Q: What is the target, and what is the starting design?

A: The target is a predicted transcriptional regulator from Halomicrobium zhouii, possibly just one domain of it, and the binder is a 92-residue minibinder. All structures and binding effects described here are computed, not measured.

Target: MGMDRLADQVEKERRDVAIFRAVIEHGPIDIASLAAETDLPEHKVRQSVRMLENDGVVEPSQQGTVPPADVEDQVAAINEGVDHLVDRVEELRSVFSEDVQD

Starting design: PFNFGFKLDSNSPDYLDDLMAALREYAGEIGEDPVDKAVADLEALRAETGGNYTVDQVYDILLDLVMDYYKQTGDSLAADELFDEIYEALTQ

Computed backbone of the complex, before any changes:
């Protein structure tokens, strides 16, 4: 079963979302300050910020990492993605519970 | 997932050579073109700094390698895991 891999993916997404929230709340913000805000190691934050920049979820600046111009669209996309994942997990749980009769 | 069986000695005078050799060993899994670029960038870093590069400068080149891997595979978790393996190899 691939449940452990799925959980690892969710944990990775949780870290990225926590960093994105910190950028929204505190940007412009540098890596060291992000690490302090999120309680994550600096190397994990640097890695996540690079991936978020590549995906257009945050932007670099001379003063640090900043939210993108389309931040409201990015937040909406994240919320829709989370809702979708919840629905798919509920479908998975329902299949097993129906076979076991609760 | 990546399971590198190497660790680098940051006190070794051959540290950068050992890193480049390790990347070449795993080029089939990472990607030949990304590894070729990373090796060229590491050689340039050593030449430009006269061997006085920092760990952060090496990390920047390796982050570029991981991002190239991510762009080629579309797999963000695998890219995260690749970077973790590289980081662990470098911090010994």

Q: How does the binder sit?

A: It lays helices 3 and 4 against a helical face of the target. On helix 3, L63 packs on the target's R46, Q47 and R50, D64 forms a salt bridge with R50, and M67 rests on R50, M51 and N54. Y70 lies against the target's M51 and hydrogen-bonds to D55.

On helix 4, L77 packs on the target's R5, D8, Q9 and K12. The binder's acidic D80, E81 and D84 meet basic target residues, while F83 and Y87 lean on the target's Q47 and H43, respectively.

Q: The binder's K71, on helix 3, only grazes the target's N54. What does K71Q do?

A: Predicted binding is about the same, so the starting design remains the running best. Glutamine packs on N54 and hydrogen-bonds to it, but an exposed hydrogen bond may do little more than replace one with water.

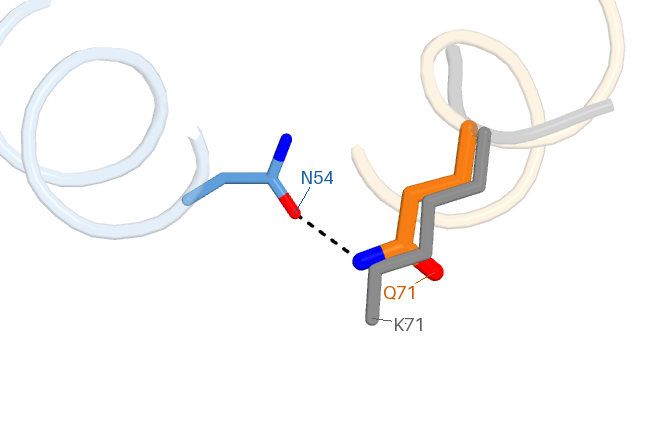
K71Q beside the target's N54, with the old side chain in gray, the new one in orange and target residues in blue. Only one of the repeated predictions is pictured each time, with dashes for its possible hydrogen bonds; the text counts only contacts that most of the models share.

Q: What about D75A, L77G and E81N together? The binder's loop residue D75 brushes the target's R5, L77 packs on R5, D8, Q9 and K12, and E81 pairs with R5 while lying near the like-charged D8.

A: This design is predicted to bind far more weakly and is dropped. It has no reliable pose from which to read contacts. Losing the leucine side chain and the acids near R5 could all contribute, and glycine may also loosen helix 4.

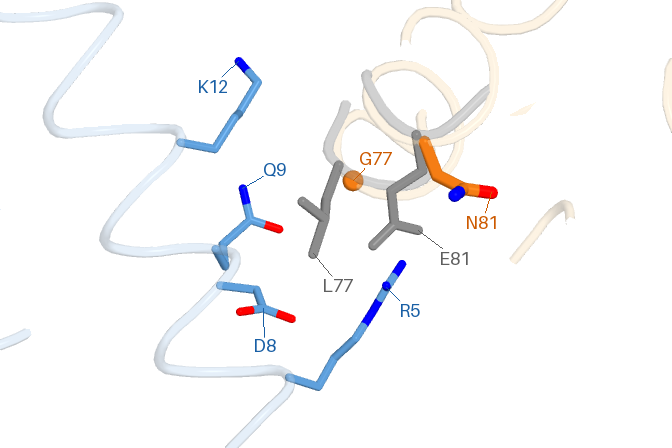
L77G and E81N, laid onto the earlier design's pose, with the target's R5, D8, Q9 and K12.

Q: And L63E with D75F and L77N? In the binder, L63 rests on the target's R46, Q47 and R50, D75 skims R5, and L77 covers the patch from R5 to K12.

A: Predicted binding is much weaker, and the edits are discarded. The binder cannot be placed with confidence. Both leucines become polar, which plausibly costs packing, though their effects cannot be separated from that of D75F.

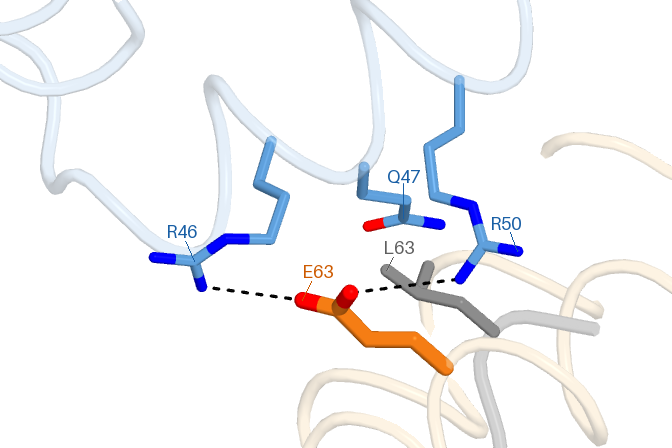
L63E with the target's R46, Q47 and R50.

Q: A79, on the binder's helix 4, has only a glancing contact with the target's M51. How does A79W fare?

A: It is predicted to bind more weakly, so alanine stays. Tryptophan does pack on M51, but the binder's Y70 loses its contacts with M51 and D55. The binder's Y59 and D60 gain polar contacts with the target's Q47 and R50, and its D56 comes near the like-charged E42. The large ring seems to displace an existing contact and shift the fit.

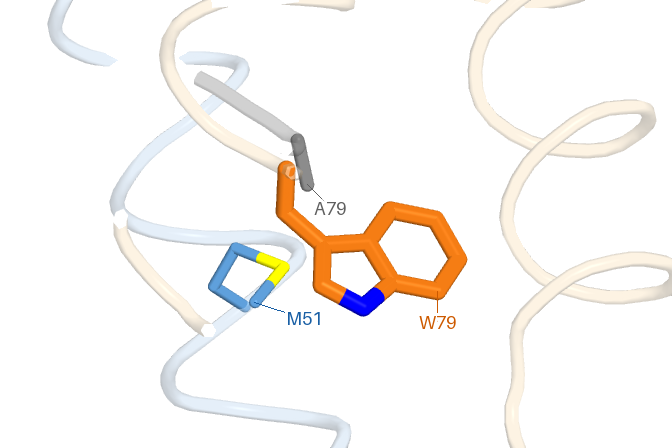
A79W against the target's M51.

Q: The binder's S76, on helix 4, lightly touches the target's Q9, K12, E13 and M51. What happens with S76D?

A: There is no real change in predicted binding, and the edit is not kept. Aspartate hydrogen-bonds to Q9 and forms a salt bridge with K12, but also sits near the target's acidic E13 and D16. Attraction and repulsion may cancel.

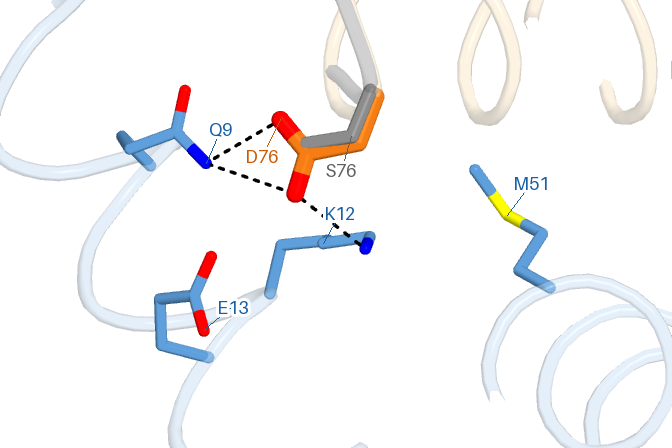
S76D among the target's Q9, K12, E13 and M51.

Q: What comes of K71T, L77M and D84E? The binder's K71 grazes the target's N54, L77 packs on R5, D8, Q9 and K12, and D84 forms a salt bridge with K44.

A: Predicted binding is weaker, and the running best stands. T71 still only skims N54, and M77 keeps D8, Q9 and K12 but lets go of R5. E84 holds K44 and adds a hydrogen bond to the target's H43, while the binder's D80 loses its bridge to K44. Side-chain shape may matter even when the chemistry is similar, but no one edit can be blamed.

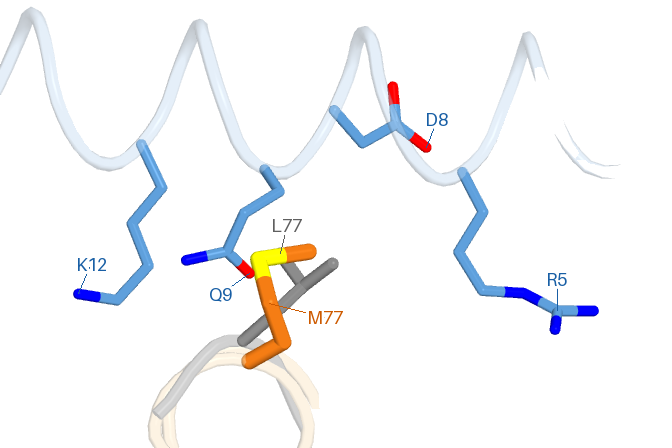
L77M with the target's R5, D8, Q9 and K12.

Q: What if the binder's L77, lying on the target's R5, D8, Q9 and K12, is the only residue changed, as L77R?

A: The design is predicted to bind much more weakly, so leucine is retained. No trustworthy pose emerges. Leucine probably covers the hydrocarbon portions of those polar side chains, whereas arginine would bring a positive charge close to R5 and K12.

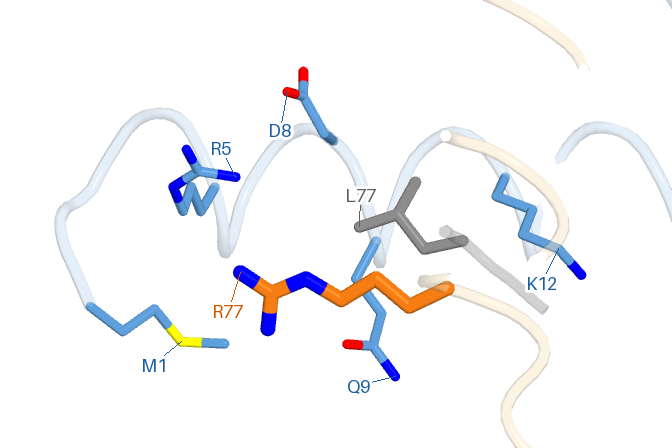
L77R with the target's M1, R5, D8, Q9 and K12.

Q: How about K71N, D80Y and E81T? The binder's K71 brushes the target's N54. D80 packs on K12, bridges to R15 and K44 and hydrogen-bonds to Q47, and E81 pairs with R5.

A: Weaker binding is predicted, and none of them is adopted. Y80 packs on the target's K12, Q47, S48 and M51 and hydrogen-bonds to D16. T81 has no lasting contact, and N71 hardly reaches N54. Elsewhere the binder's D75 picks up R5 and the backbone of A79 bonds to Q47, but Y70 stops packing on D55. The added packing may not repay the salt bridges given up.

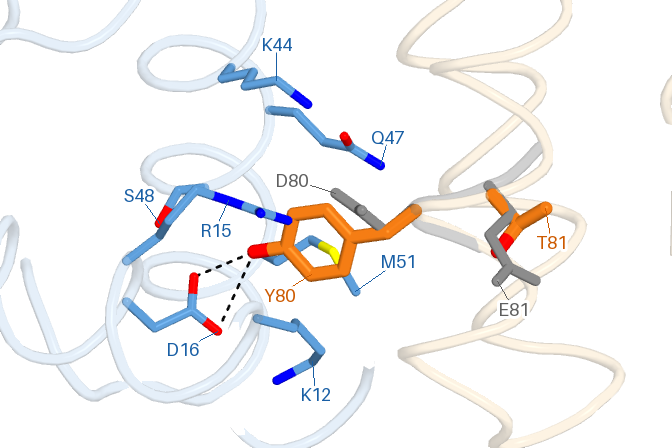
D80Y and E81T with the target's K12, R15, D16, K44, Q47, S48 and M51.

Q: What do L8I, Y15F and K71R do together? The binder's L8, in a loop, and Y15, on helix 1, make no consistent target contact, and K71 just reaches the target's N54.

A: This design is predicted to bind more tightly and becomes the running best, carrying all three edits forward. R71 hydrogen-bonds to N54, and the binder's D60 gains a salt bridge with the target's R50. I8 and F15 stay off the interface, though they could affect the fold. Since glutamine at 71 also bonds to N54 with no predicted gain, that bond alone is an unconvincing explanation, and the credit belongs to the set.

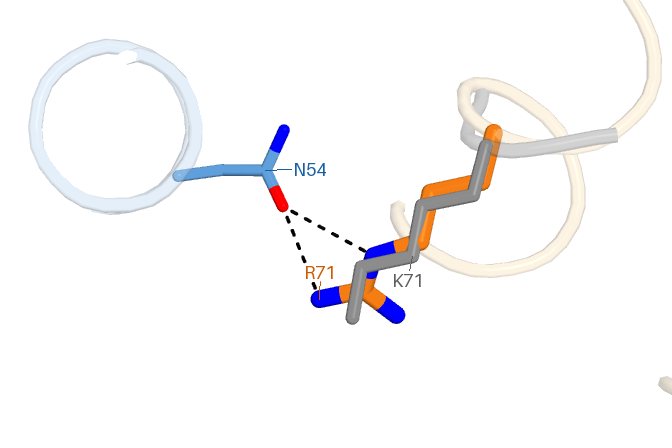
K71R beside the target's N54.

Q: In this running best, the binder's L77 still packs on the target's R5, D8, Q9 and K12. What does L77P give?

A: Much weaker predicted binding, and the edit is set aside. The pose is too uncertain to describe. Proline lacks leucine's reach and has no backbone amide hydrogen, so it may both remove packing and disturb the start of helix 4.

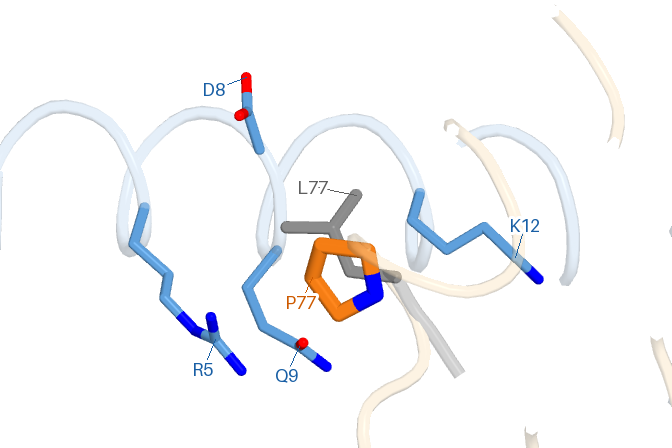
L77P with the target's R5, D8, Q9 and K12.

Q: The binder's D84 forms a salt bridge with the target's K44. How does D84I compare?

A: It is predicted to bind far more weakly, so aspartate stays. Isoleucine finds no stable contact. The binder's D80 also loses its bridge to K44 and its backbone bond to Q47, and S76 loses a hydrogen bond to the target's Q9, although D75 gains a bridge to R5. Leaving K44 without an acidic partner appears to unsettle helix 4 well beyond the edited position.

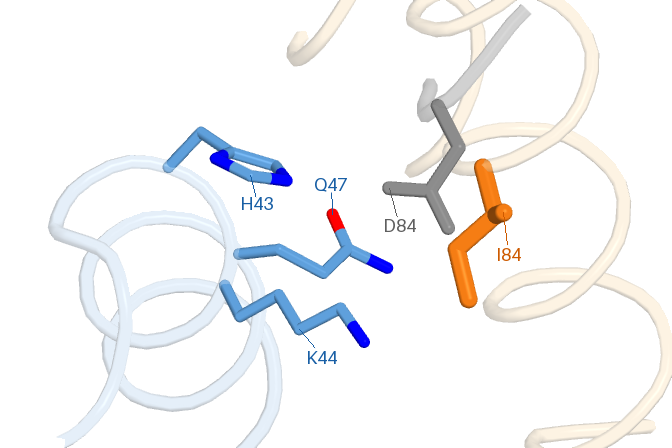
D84I with the target's H43, K44 and Q47.

Q: And D75W, where the binder's loop aspartate only brushes the target's R5?

A: Predicted binding is far weaker, and the running best is unchanged. There is no dependable pose, and so light an original contact does not explain the size of the loss. Aspartate may help shape the turn into helix 4 or supply a useful charge near R5, or tryptophan may simply be too bulky.

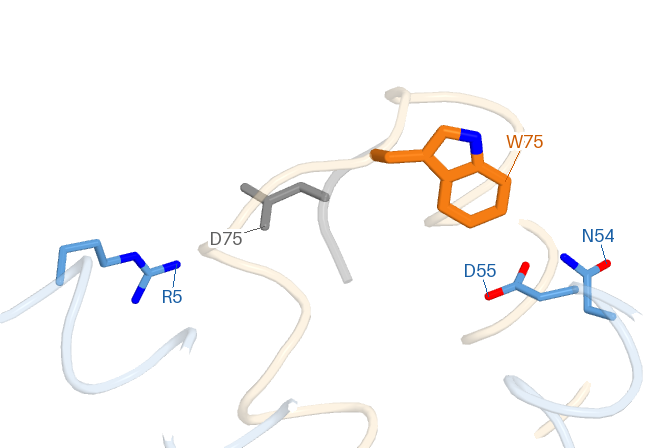
D75W, laid onto the earlier design's pose, with the target's R5, N54 and D55.

Q: What about L63Q, L77Q and A78Q? The binder's L63 packs on the target's R46, Q47 and R50, L77 on R5, D8, Q9 and K12, and A78 skims R5.

A: Together they are predicted to bind much more weakly, and they are not kept. Q63 still packs on R46 and R50 and hydrogen-bonds to Q47 and R50, but Q77 only grazes its patch and Q78 hardly meets R5. The binder's V66 gains packing on Q47, while S76 and D80 lose their hydrogen bonds to Q9 and Q47. A loosened helix 4 would fit the other results at 77, though the edits are not tested separately.

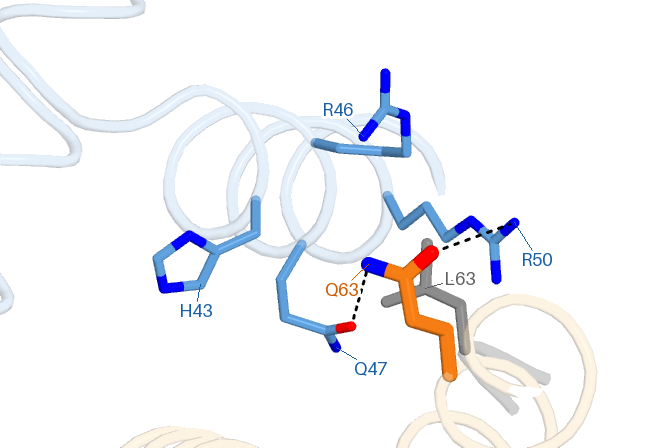
L63Q with the target's H43, R46, Q47 and R50.

Q: L90, near the end of the binder's helix 4, has no regular contact with the target. What is the effect of L90T?

A: Predicted binding is stronger, and this design takes over as the running best. Threonine makes no regular contact either, and the binder's D80 even loses its bridge to the target's K44. The contacts do not account for the gain, which might come from a change in how the helix settles.

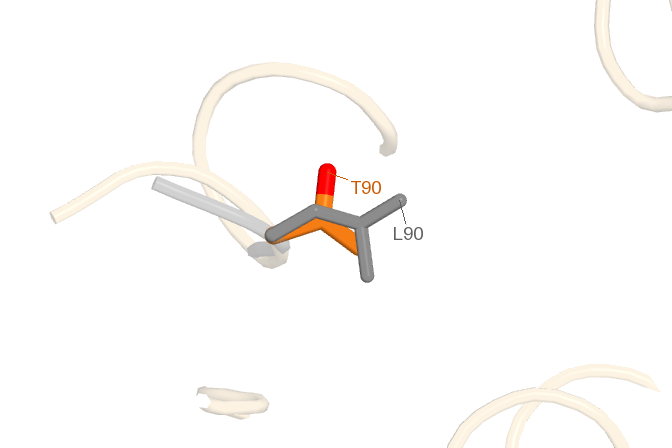
L90T, with no target residue close enough to be drawn.

Q: How do Y26E, P34I and A40E fare? Y26 is on the binder's helix 1, the others are on helix 2, and none keeps a contact with the target.

A: They leave predicted binding essentially unchanged and are not carried forward. The new residues also stay off the interface, which probably explains the tolerance.

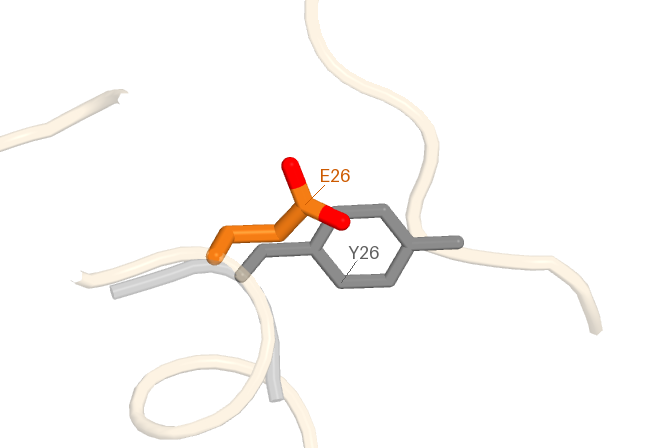
Y26E, with no target residue near enough to show.

Q: And T91S, at a position in the binder's tail with no steady hold on the target?

A: The design is predicted to bind about as tightly as the running best, which keeps its threonine. Serine makes no lasting contact either, so the missing methyl group seems unimportant.

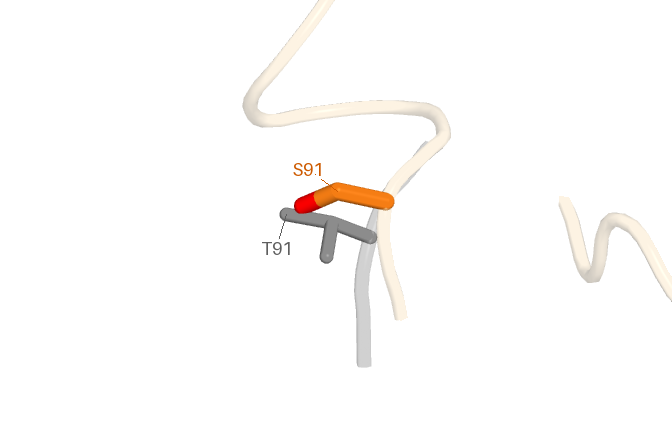
T91S, with no target residue in drawing range.

Q: I61 is on the binder's helix 3 but does not engage the target. What does I61V do?

A: Predicted binding holds level, and isoleucine stays. Valine also remains clear of the target, and this small trim apparently leaves the binding face intact.

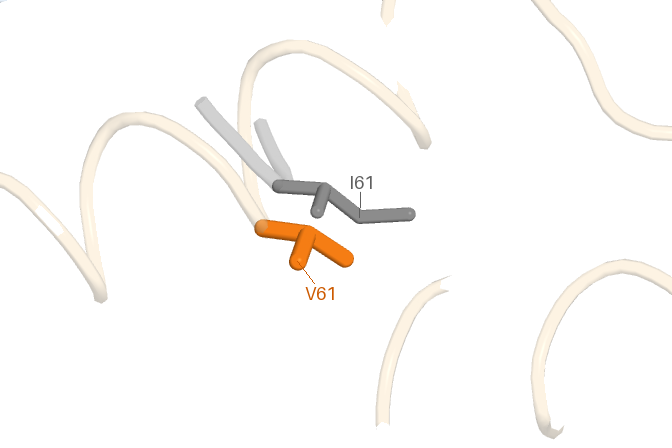
I61V, with no target residue close enough to appear.

Q: In the running best, the binder's S76 hydrogen-bonds to the target's Q9 and packs on K12 and M51. What happens with S76P?

A: Far weaker binding is predicted, so serine is kept. Proline retains only the packing on M51, and a new bridge from the binder's D75 to the target's R5 does not compensate. Serine and aspartate can both bond to Q9, whereas proline's side chain cannot, and its ring may also strain the local backbone.

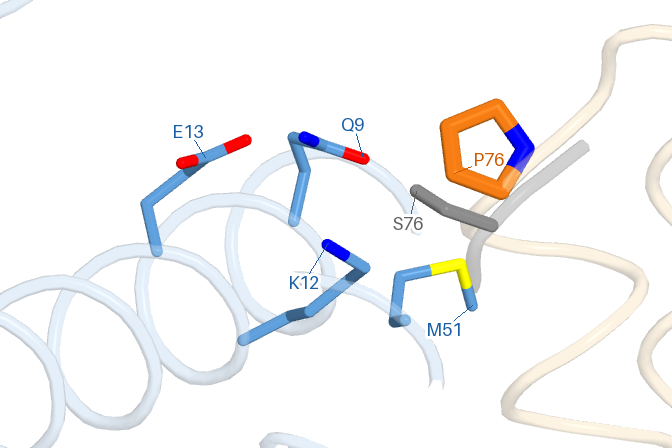
S76P with the target's Q9, K12, E13 and M51.

Q: Which design is best overall?

A: The one carrying L8I, Y15F, K71R and L90T. It is predicted to bind far more tightly than the starting design, with a confidently modelled interface, although only R71 among the changed residues touches the target.

Final design: PFNFGFKIDSNSPDFLDDLMAALREYAGEIGEDPVDKAVADLEALRAETGGNYTVDQVYDILLDLVMDYYRQTGDSLAADELFDEIYEATTQ

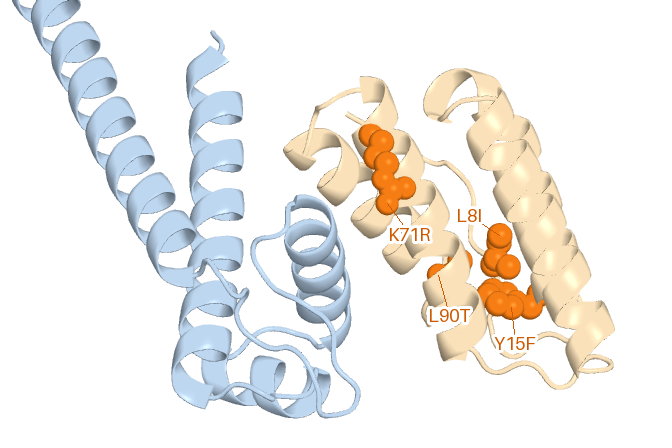
The whole final complex, with the target in pale blue, the binder in pale orange and the side chains that differ from the start as orange spheres.

Q: What does this target want from a binder?

A: The predictions favor two helices that combine nonpolar packing with well-placed acids. On the binder's helix 4, the clearest preferences are leucine at 77, against the target's R5, D8, Q9 and K12, and an acid at 84, facing K44. Position 76 suits a small hydrogen-bonding side chain near the target's Q9. The best design also keeps D80 against the target's K12 and Q47, E81 paired with R5, and aromatic rings at 83 and 87 over H43.

On the binder's helix 3, the favored arrangement has D60 and D64 pairing with the target's R50, L63 and M67 packing along the stretch from R46 to M51, Y70 on M51 and D55, and R71 at N54. Support for these is less direct, since none is isolated by a single edit, and the same goes for D80, E81, F83 and Y87.

The predictions argue against proline at 76 or 77, arginine and probably other polar residues at 77, tryptophan at 75 or 79, and a nonpolar replacement for D84. Extra contacts do not by themselves bring stronger predicted binding, while an edit away from the interface, such as L90T, sometimes does.